Q: The most distinctive residue at this site is a tryptophan on a helix of the target, a putative acetyltransferase from Symbiobacterium. A nanobody is posed against it, and both chains are numbered sequentially.
Target sequence: MVEVRFWRLNDLPWLLHMAAVTDWEIMNPTDRAVARPEVVQANAHRNLLATLASPGGTAFVADDGGRPVGFLLIGIRPDDRTGEWQGYMADIYLLPEYRGKGIAKRLHEAGEWYLRQLGIRRITNWVHATNPLGQKASQARGFRVWGVMMEKLLTG
Starting nanobody: QVQLQESGGGLVQAGGSLRLSCAASGRIDRLHSVGWYRQAPGKERELVATILRSGVKLYADSVRGRFTIARDNAKNTVYLQMNSLNPEDTAVYYCNAQRRKSGTGDLRDYWGQGTQVTVSS

Structure prediction before any mutation:
């Protein structure tokens, strides 16, 4: 049976590994074509550790009989314009064989419960335009498009 | 409005067990959360365990593996089975329910009166 729980210190090696795996898998194709795996890993590790060390940062782990099979990383930061403290769901990931079973909803519910205890009223996430499944999953969890980031490649 | 009534506290020797019960005046399966907090003298009230609407159970690290929270929806009752008790578990244990307010999403907390658990060495 899969249970959702707070992360623990002995989850850390698994979380570090999977943060890197997650970042690699969700990266848009343009970036992935030029990305160096060791740099992506180092950045994922740094971001995970910084989030967990920040005030209010935490993670939830989906646990199947002692085996971690998914996670949700949560941070808190002020809005760049208003200064309002808001939560962000920095990473969410499930091993492929655990998808489609309602586990991501349970991770999200735990994260939302946690953020509400801290008085947080808005949650954000980031989904690349090339990840329509991630967009659909976020909308199913109550997210809506708040804005778009646009790129212009300076080539030729 | 949710009214909560705890029972099952008492004095127990280290290594022993207790089971706390919290009877609610209404349905508990649709609450935002229902669970247990505790407060030792001179300390802040802290989470022990809570059950979310979907049935997700969250535990404080200090009680994981020793305590089990359960919800009986037919009886509108939440239980806390406490095993392998040690003196550091000595505290007043409070039942807590949270309901989301219609329209705003703000949480409203309901608390029981508390029940004393004392673990002697």
């Amino acid at each position: 049976m899969v249970e959702v729980r707070f992360w623990r210190l002995n989850d850390l090696p698994w979380l570090l590994h999977m943060a890197a795996v997650t970042d690699w898998e969700i990266m848009n194709p343009t970036d992935r074509a030029v990305a160096r795996p060791e740099v992506v890993q180092a950045n994922a590790h740094r971001n995970l550790l910084a989030t967990l060390a920040s005030p209010g940062g935490t993670a939830f782990v989906a646990d199947d009989g002692g085996r971690p099979v998914g996670f949700l990383l949560i941070g808190i930061r002020p809005d760049d314009r208003t200064g309002e403290w808001q939560g962000y769901m920095a990473d969410i990931y499930l091993l492929p064989e655990y998808r489609g079973k309602g586990i991501a909803k349970r991770l999200h519910e735990a994260g939302e419960w946690y953020l509400r205890q801290l008085g947080i009223r808005r949650i954000t996430n980031w989904v690349h335009a090339t990840n329509p499944l991630g967009q659909k999953a976020s909308q199913a969890r109550g997210f809506r498009v708040w804005g778009v980031m646009m790129e212009k490649l300076l080539t030729g | 409005q949710v009214q909560l009534q705890e029972s099952g506290g008492g004095l127990v020797q280290a290594g022993g067990s207790l089971r706390l019960s919290c009877a609610a005046s209404g349905r508990i399966d649709r609450l935002h959360s229902v669970g247990w907090y505790r407060q030792a003298p001179g300390k802040e009230r802290e989470l022990v365990a809570t059950i979310l609407r979907s049935g997700v159970k969250l535990y404080a690290d200090s009680v994981r593996g020793r305590f089990t929270i359960a919800r009986d929806n037919a009886k509108n009752t939440v239980y806390l089975q406490m095993n392998s008790l040690n003196p550091e578990d000595t505290a007043v244990y409070y039942c807590n329910a949270q309901r989301r307010k219609s329209g705003t999403g703000d949480l409203r907390d309901y608390w029981g009166q508390g029940t004393q658990v004392t673990v002697s060495s």
What does the nanobody meet there?

A: The tryptophan is the target's W113. In the starting model, the binder's L47, T50, L52 and L58 pack on it, and S33 hydrogen-bonds to it. Around it lie the target's E109, met by binder residues R53 and S54, and a positive patch including R106, R116 and R121. The binder's D106 forms a salt bridge with R121. Structures and outcomes here alike come from a structure prediction model; no assay has measured any binding.

Q: The first step joins two substitutions in CDR3, D106K/L107P. In the starting design, D106 pairs with the target's R121 and L107 packs on its R116. What happens?

A: Predicted binding is weaker, so the starting design remains the incumbent. K106 has no steady target contact, and P107 makes only slight contact with R116. The binder's Y37 gains a hydrogen bond to the target's Q117, but G105 loses its backbone hydrogen bond to R116. A likely factor is that positive lysine cannot pair with positive R121.

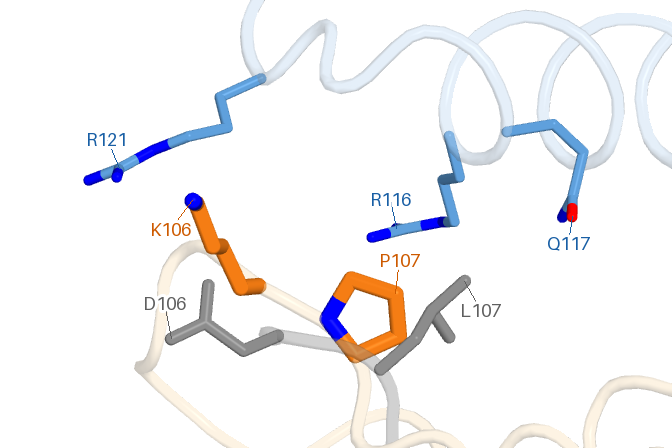
Close-up of D106K/L107P, with the old side chains gray, the new ones orange and target residues R116, Q117 and R121 blue. Each close-up shows one of several predicted models, with close polar atoms joined by dashes; the discussion ignores those that don't recur across predictions.

Q: Next is L52Y/R53Y in CDR2. L52 packs on the target's E109, A110 and W113, while R53 reaches E109 through its backbone. How does the pair fare?

A: The modelled interface deteriorates sharply, and the incumbent stays. The model settles on no reliable pose, so no new contacts can be read. Perhaps tyrosine is too bulky for the packed spot L52 fills, though the pair cannot show which substitution matters more.

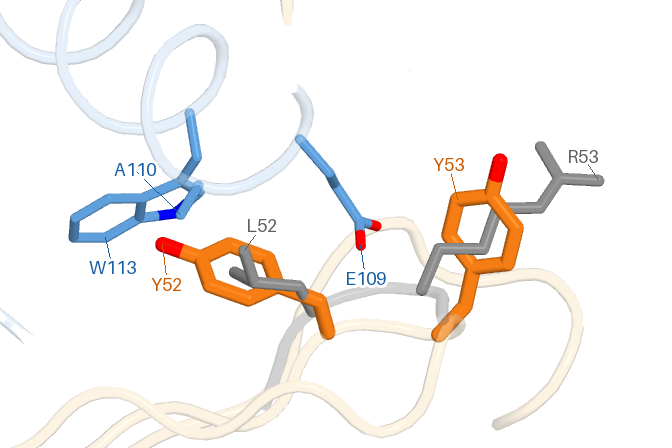
L52Y/R53Y laid onto the earlier design's pose, near target residues E109, A110 and W113.

Q: What about S54Y/D106S? S54 hydrogen-bonds to the target's E109 through both backbone and side chain, and D106 still holds R121.

A: This step is expected to reduce affinity by a large margin. Y54 keeps the backbone hydrogen bond and packs on E109, but the side-chain bond is gone. S106 has no steady contact, as uncharged serine cannot replace the salt bridge. Elsewhere, S33 loses its hydrogen bond to W113 and L52 its packing on A110.

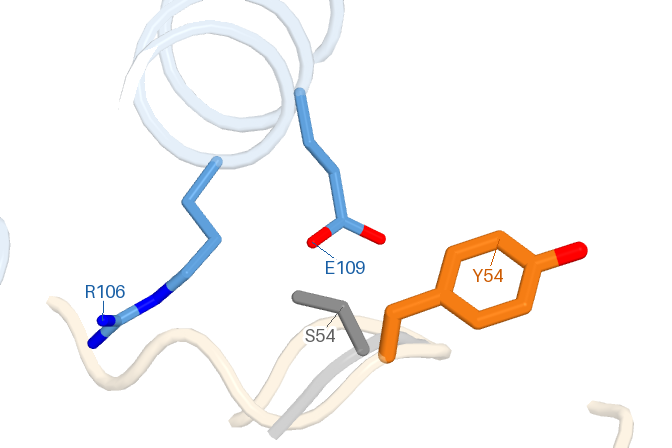
Close-up of S54Y beside target residues R106 and E109.

Q: The starting design is still the incumbent. Now S33D/D106Y: S33, in CDR1, hydrogen-bonds to the target's W113, and D106 is the salt-bridge residue. Which way does it go?

A: Predicted binding is weaker. D33 packs on W113 without the hydrogen bond and sits close to the target's E109; repulsion between these two negative charges may contribute. Y106 packs on R121 but cannot form a salt bridge, and G105 again loses its backbone bond to R116.

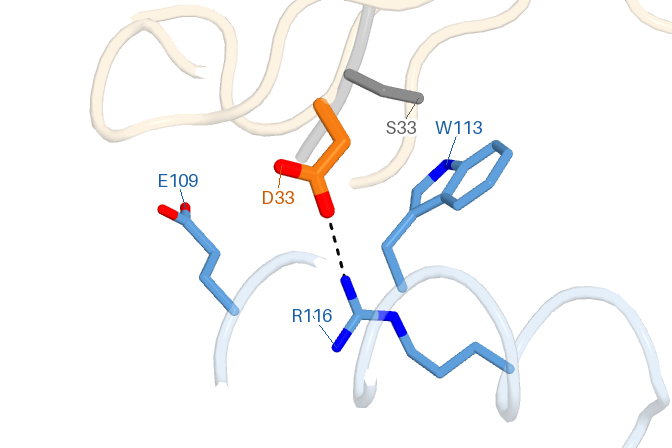
Close-up of S33D with target residues E109, W113 and R116.

Q: L107Y/D109N returns to CDR3. L107 packs on the target's R116; D109 has no steady target contact. What is the result?

A: The modelled interface improves, and both substitutions carry forward into a new incumbent. Y107 still packs on R116, and an aromatic ring may suit that positive side chain better than leucine does. N109 touches nothing steadily, so its share is unknown. Y37 gains a hydrogen bond to Q117, and R100 no longer crowds R116 with like charge, while S33 and G105 lose their hydrogen bonds to W113 and R116.

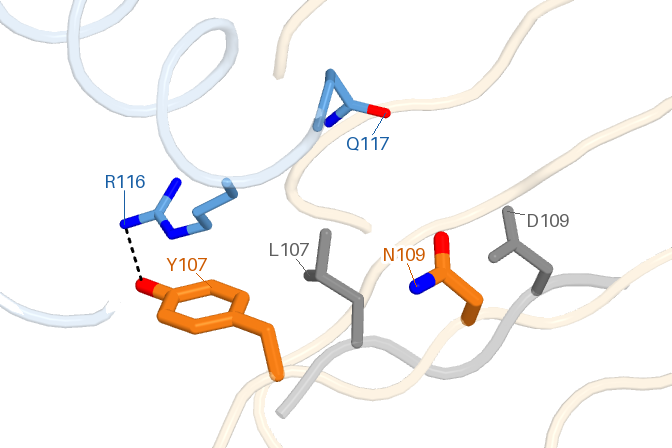
Close-up of L107Y/D109N near target residues R116 and Q117.

Q: On that new incumbent, T50W/L52F places two aromatic residues in CDR2, where T50 and L52 both pack on the target's W113. Does this help?

A: It is expected to reduce affinity greatly. No trustworthy pose emerges, so the contacts cannot explain the drop in detail. The added bulk may be more than this close-packed area can hold.

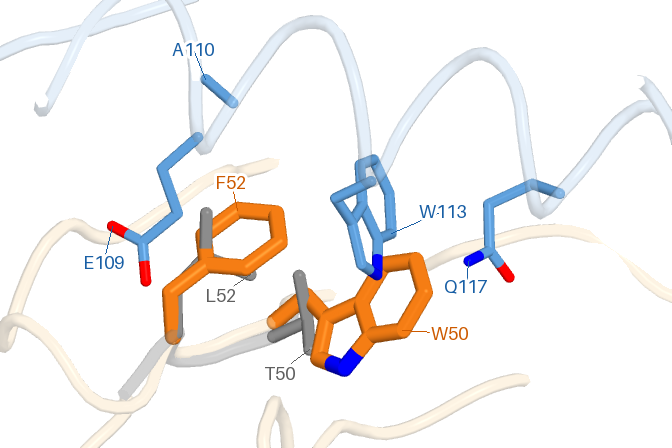
T50W/L52F laid onto the earlier design's pose, near target residues E109, A110, W113 and Q117.

Q: L52I/S54N is gentler: isoleucine is a leucine isomer, and asparagine is polar like serine. L52 packs against the helix, and S54 bonds to E109. Is the change tolerated?

A: No, predicted binding is much weaker, and again the pose is unreliable. Isoleucine is as greasy as leucine but branches differently, so shape may matter at 52. The change at 54 could equally be to blame.

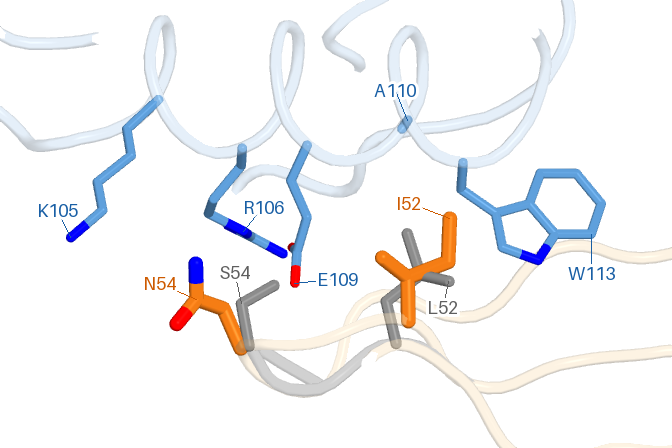
L52I/S54N laid onto the earlier design's pose, with target residues K105, R106, E109, A110 and W113.

Q: L58S/D106N comes next. L58, in CDR2, packs on the target's R5, F60 and W113; D106 pairs with R121. What does the model say?

A: The modelled interface deteriorates badly, with no dependable pose to inspect. Small, polar serine probably fills a greasy pocket poorly. Asparagine also gives up the charge at 106, so the blame is shared.

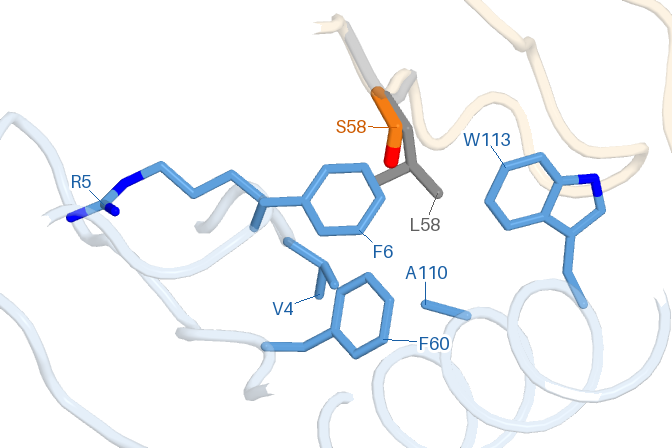
L58S laid onto the earlier design's pose, near target residues V4, R5, F6, F60, A110 and W113.

Q: And L58R/D106R, which puts arginine at the same two positions?

A: Predicted binding is far weaker, and the pose is once more uncertain. A charged side chain is a poor match for the surface of F60 and W113 that L58 covers. At 106, arginine would also face R121 with like charge. The incumbent still carries only L107Y/D109N.

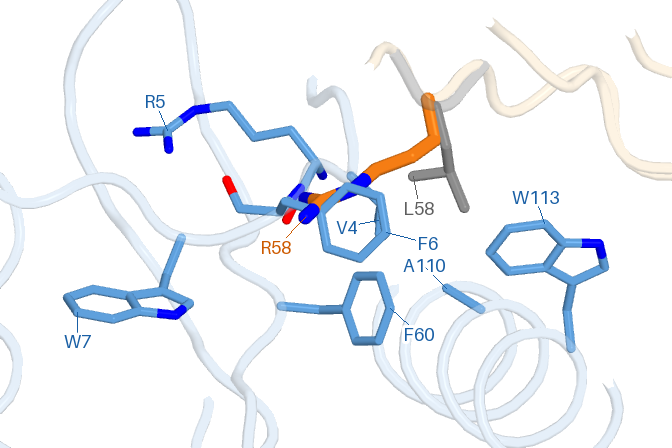
L58R laid onto the earlier design's pose, with target residues V4, R5, F6, W7, F60, A110 and W113.

Q: V56T/Q98E pairs CDR2 with CDR3. V56 packs on the target's V4 and R106; Q98 only grazes W113, R116 and Q117. What changes?

A: This step is expected to enhance affinity, and both substitutions join the incumbent. T56 still packs on V4 and now hydrogen-bonds to R106. E98 packs on R116 and forms a salt bridge with it, a natural match of opposite charges. The two gains arrive together, so neither can claim the improvement alone.

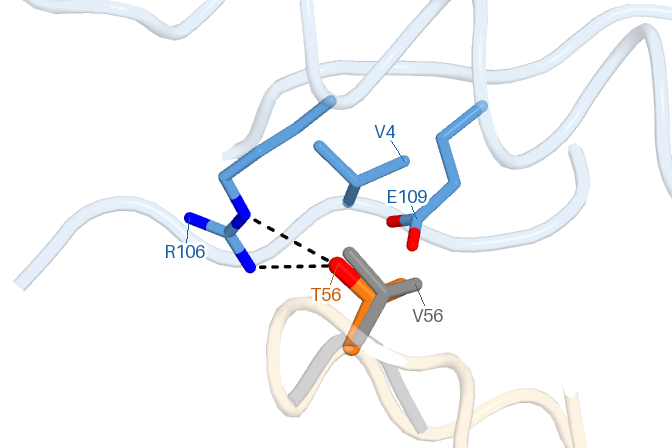
Close-up of V56T with target residues V4, R106 and E109.

Q: K57L/E98F tests the new glutamate. E98 holds the target's R116, while K57 makes slight contact with V4. How does it compare?

A: Predicted binding is much weaker. F98 packs on W113, R116 and Q117, a wider contact, but cannot replace the salt bridge, which may be the main loss. L57 touches V4 as lightly as K57 did. D61 gains packing on R8 and N109 a hydrogen bond to Q117, while L58 loses its packing on R5.

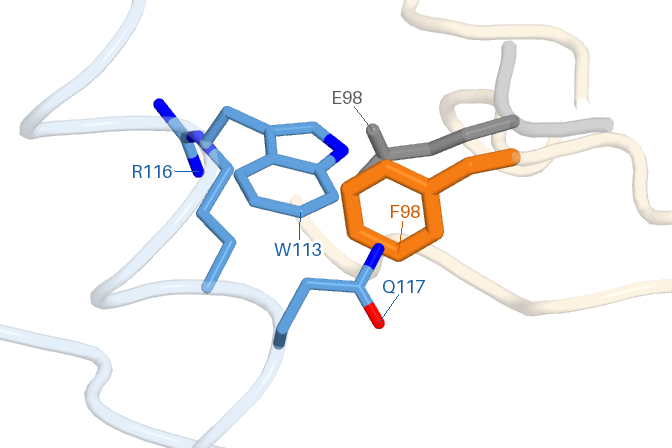
Close-up of E98F against target residues W113, R116 and Q117.

Q: What of L52W/Y107R? L52 packs on the target's E109, A110 and W113, and Y107 on R116.

A: The modelled interface deteriorates severely, leaving no pose worth reading. Arginine at 107 would bring positive charge towards positive R116, a plausible problem, but the tryptophan at 52 may be just as harmful.

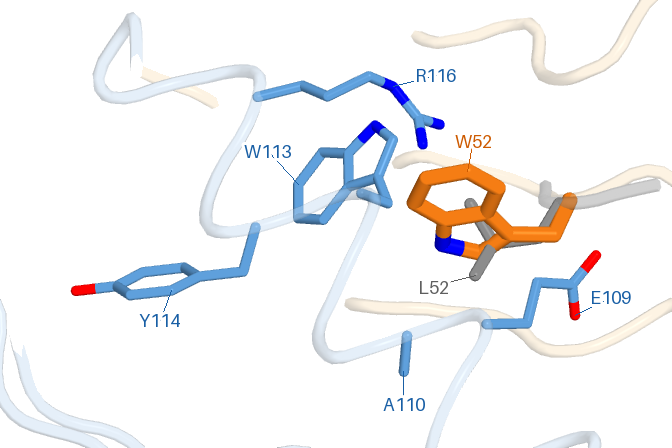
L52W laid onto the earlier design's pose, near target residues E109, A110, W113, Y114 and R116.

Q: T50V/S54M stays within CDR2. T50 packs on the target's W113, and S54 makes backbone and side-chain hydrogen bonds to E109. Better or worse?

A: Neither: predicted binding is essentially unchanged, so the incumbent stays. V50 packs on W113 just as threonine did. M54 keeps the backbone bond, loses the side-chain one and packs on K105, R106 and E109, which may offset the loss.

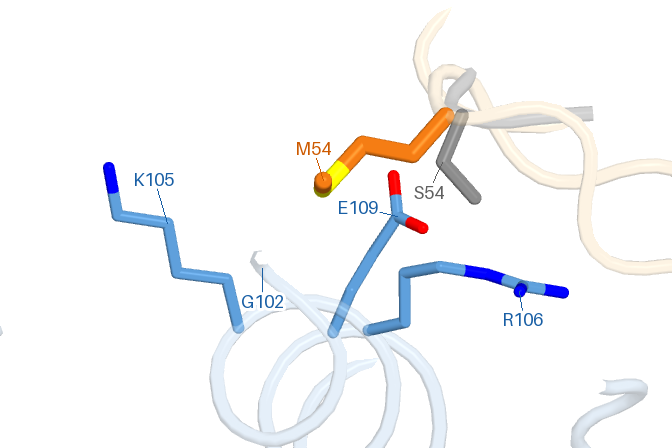
Close-up of S54M among target residues G102, K105, R106 and E109.

Q: S54R/Y59R tries arginine at 54, along with a change at Y59, which lightly touches the target's F6. What follows?

A: Predicted binding is weaker. R54 packs on K105, R106 and E109 and keeps the backbone bond, much as methionine did. Its positive charge beside K105 and R106 may be the drawback. R59 touches F6 as lightly as Y59.

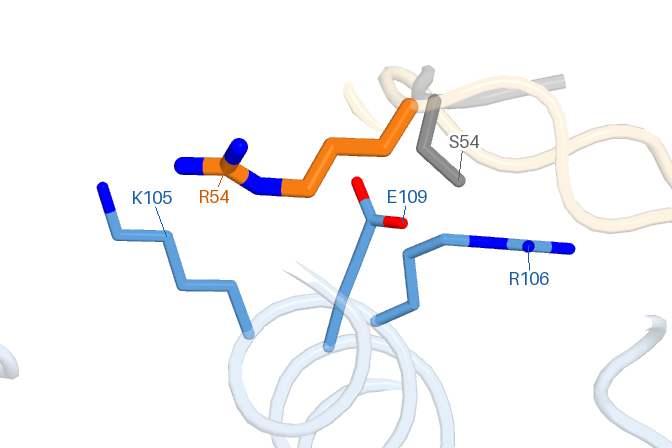
Close-up of S54R with target residues K105, R106 and E109.

Q: L52M/Y107Q swaps leucine for another greasy residue and tyrosine for a polar one. Do their contacts with the target's helix survive?

A: Affinity is expected to be greatly reduced, although those contacts do survive: M52 packs on E109, A110 and W113, and Q107 on R116. Glutamine lacks tyrosine's aromatic ring, which may matter. Hydrogen bonds from Y37 to Q117 and from the backbones of R53 and S54 to E109 disappear. T56 gains one to E109, and R64 gains a salt bridge with E3 but nears R5 with like charge.

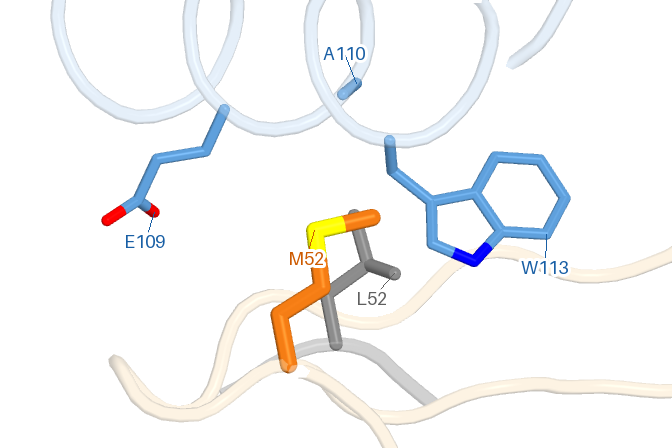
Close-up of L52M against target residues E109, A110 and W113.

Q: T56V/D106E restores valine at 56 and lengthens the acid at 106. T56 hydrogen-bonds to the target's R106, and D106 pairs with R121. What is the verdict?

A: Predicted binding stays level, and the incumbent is kept. V56 packs on V4 and R106 without the hydrogen bond, and E106 has no steady contact. These losses do not explain the level result; perhaps neither bond is decisive by itself.

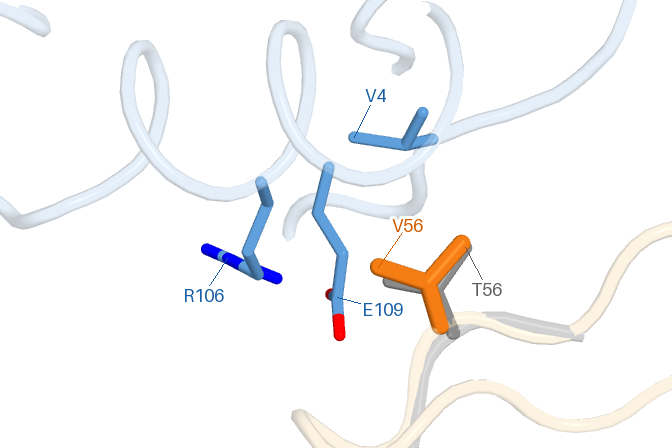
Close-up of T56V with target residues V4, R106 and E109.

Q: T56N/Y107N puts asparagine at both positions. T56 meets the target's V4 and R106, and Y107 packs on R116. Does it pay?

A: The modelled interface deteriorates heavily, despite extra hydrogen bonds. N56 bonds to R106, including its backbone, and to E109. N107 still packs on R116 but has no aromatic ring, a possible cause given the other losses at 107. L58 also loses its packing on F6.

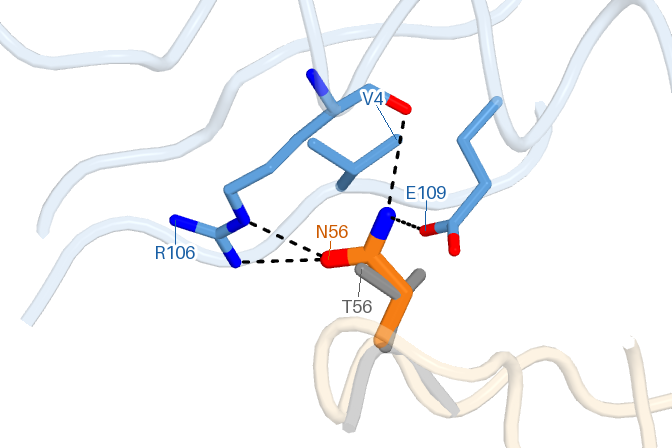
Close-up of T56N with target residues V4, R106 and E109.

Q: R53K/L58N returns to CDR2. R53 bonds to the target's E109 through its backbone; L58 packs on R5, F6, F60 and W113. What is predicted?

A: Much weaker binding, with no reliable pose. Polar asparagine is probably a poor fit for the greasy surface under L58, though lysine at 53 cannot be cleared.

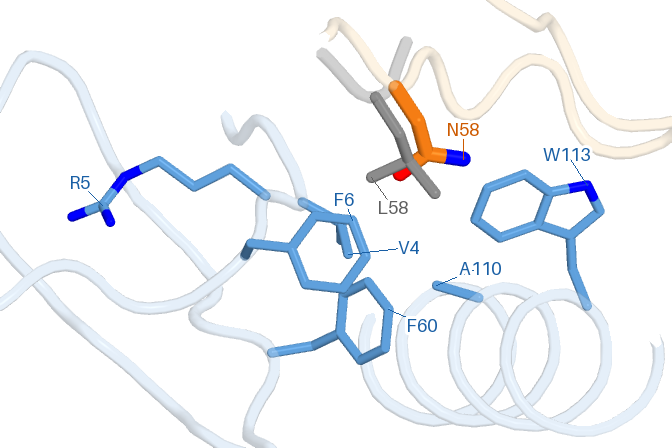
Close-up of L58N near target residues V4, R5, F6, F60, A110 and W113.

Q: Which design stands at the end?

A: The best is the incumbent carrying L107Y/D109N and V56T/Q98E, with predicted binding far stronger than the start.
Final nanobody: QVQLQESGGGLVQAGGSLRLSCAASGRIDRLHSVGWYRQAPGKERELVATILRSGTKLYADSVRGRFTIARDNAKNTVYLQMNSLNPEDTAVYYCNAERRKSGTGDYRNYWGQGTQVTVSS

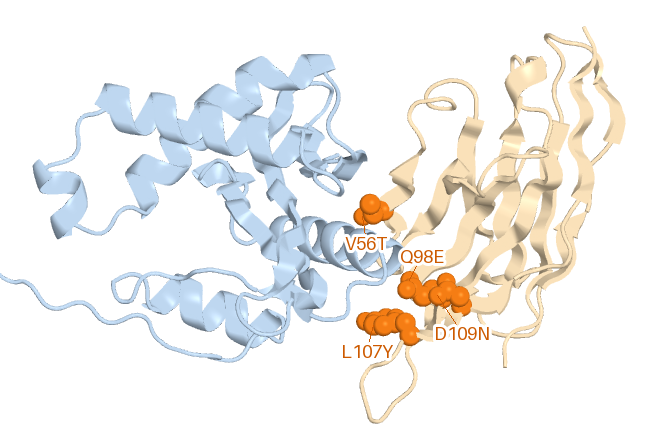
The whole final complex, with the target pale blue, the binder pale orange and the side chains that differ from the start as orange spheres.

Q: What, then, does this target want from a binder?

A: The predictions favor a greasy centre with charges matched around it. Leucines at 52 and 58 cover W113 and its neighbours. Every replacement tried at 52, whether aromatic, isoleucine or methionine, fares far worse, as do serine, arginine and asparagine at 58. Each came with a second substitution, so the case is strong but not isolated. At 50, a small side chain seems sufficient: valine is tolerated, while tryptophan appears only in a failed pair.

Near R116, the predictions favor tyrosine at 107 and glutamate at 98; proline, arginine, glutamine and asparagine at 107, and phenylalanine at 98, all sit in weaker designs. At 106, an acid facing R121 looks safest. Aspartate forms the salt bridge, glutamate holds level without it, and every non-acidic choice belongs to a losing pair.

Near E109, serine at 54 works and methionine may match it, but arginine, tyrosine and asparagine come with losses. At 56, threonine and valine look interchangeable, whereas asparagine's extra hydrogen bonds bring no predicted gain. Avoid placing an acid at 33, close to E109, or positive charge against the arginines. Above all, counting contacts is not enough: several weaker designs keep or even add them.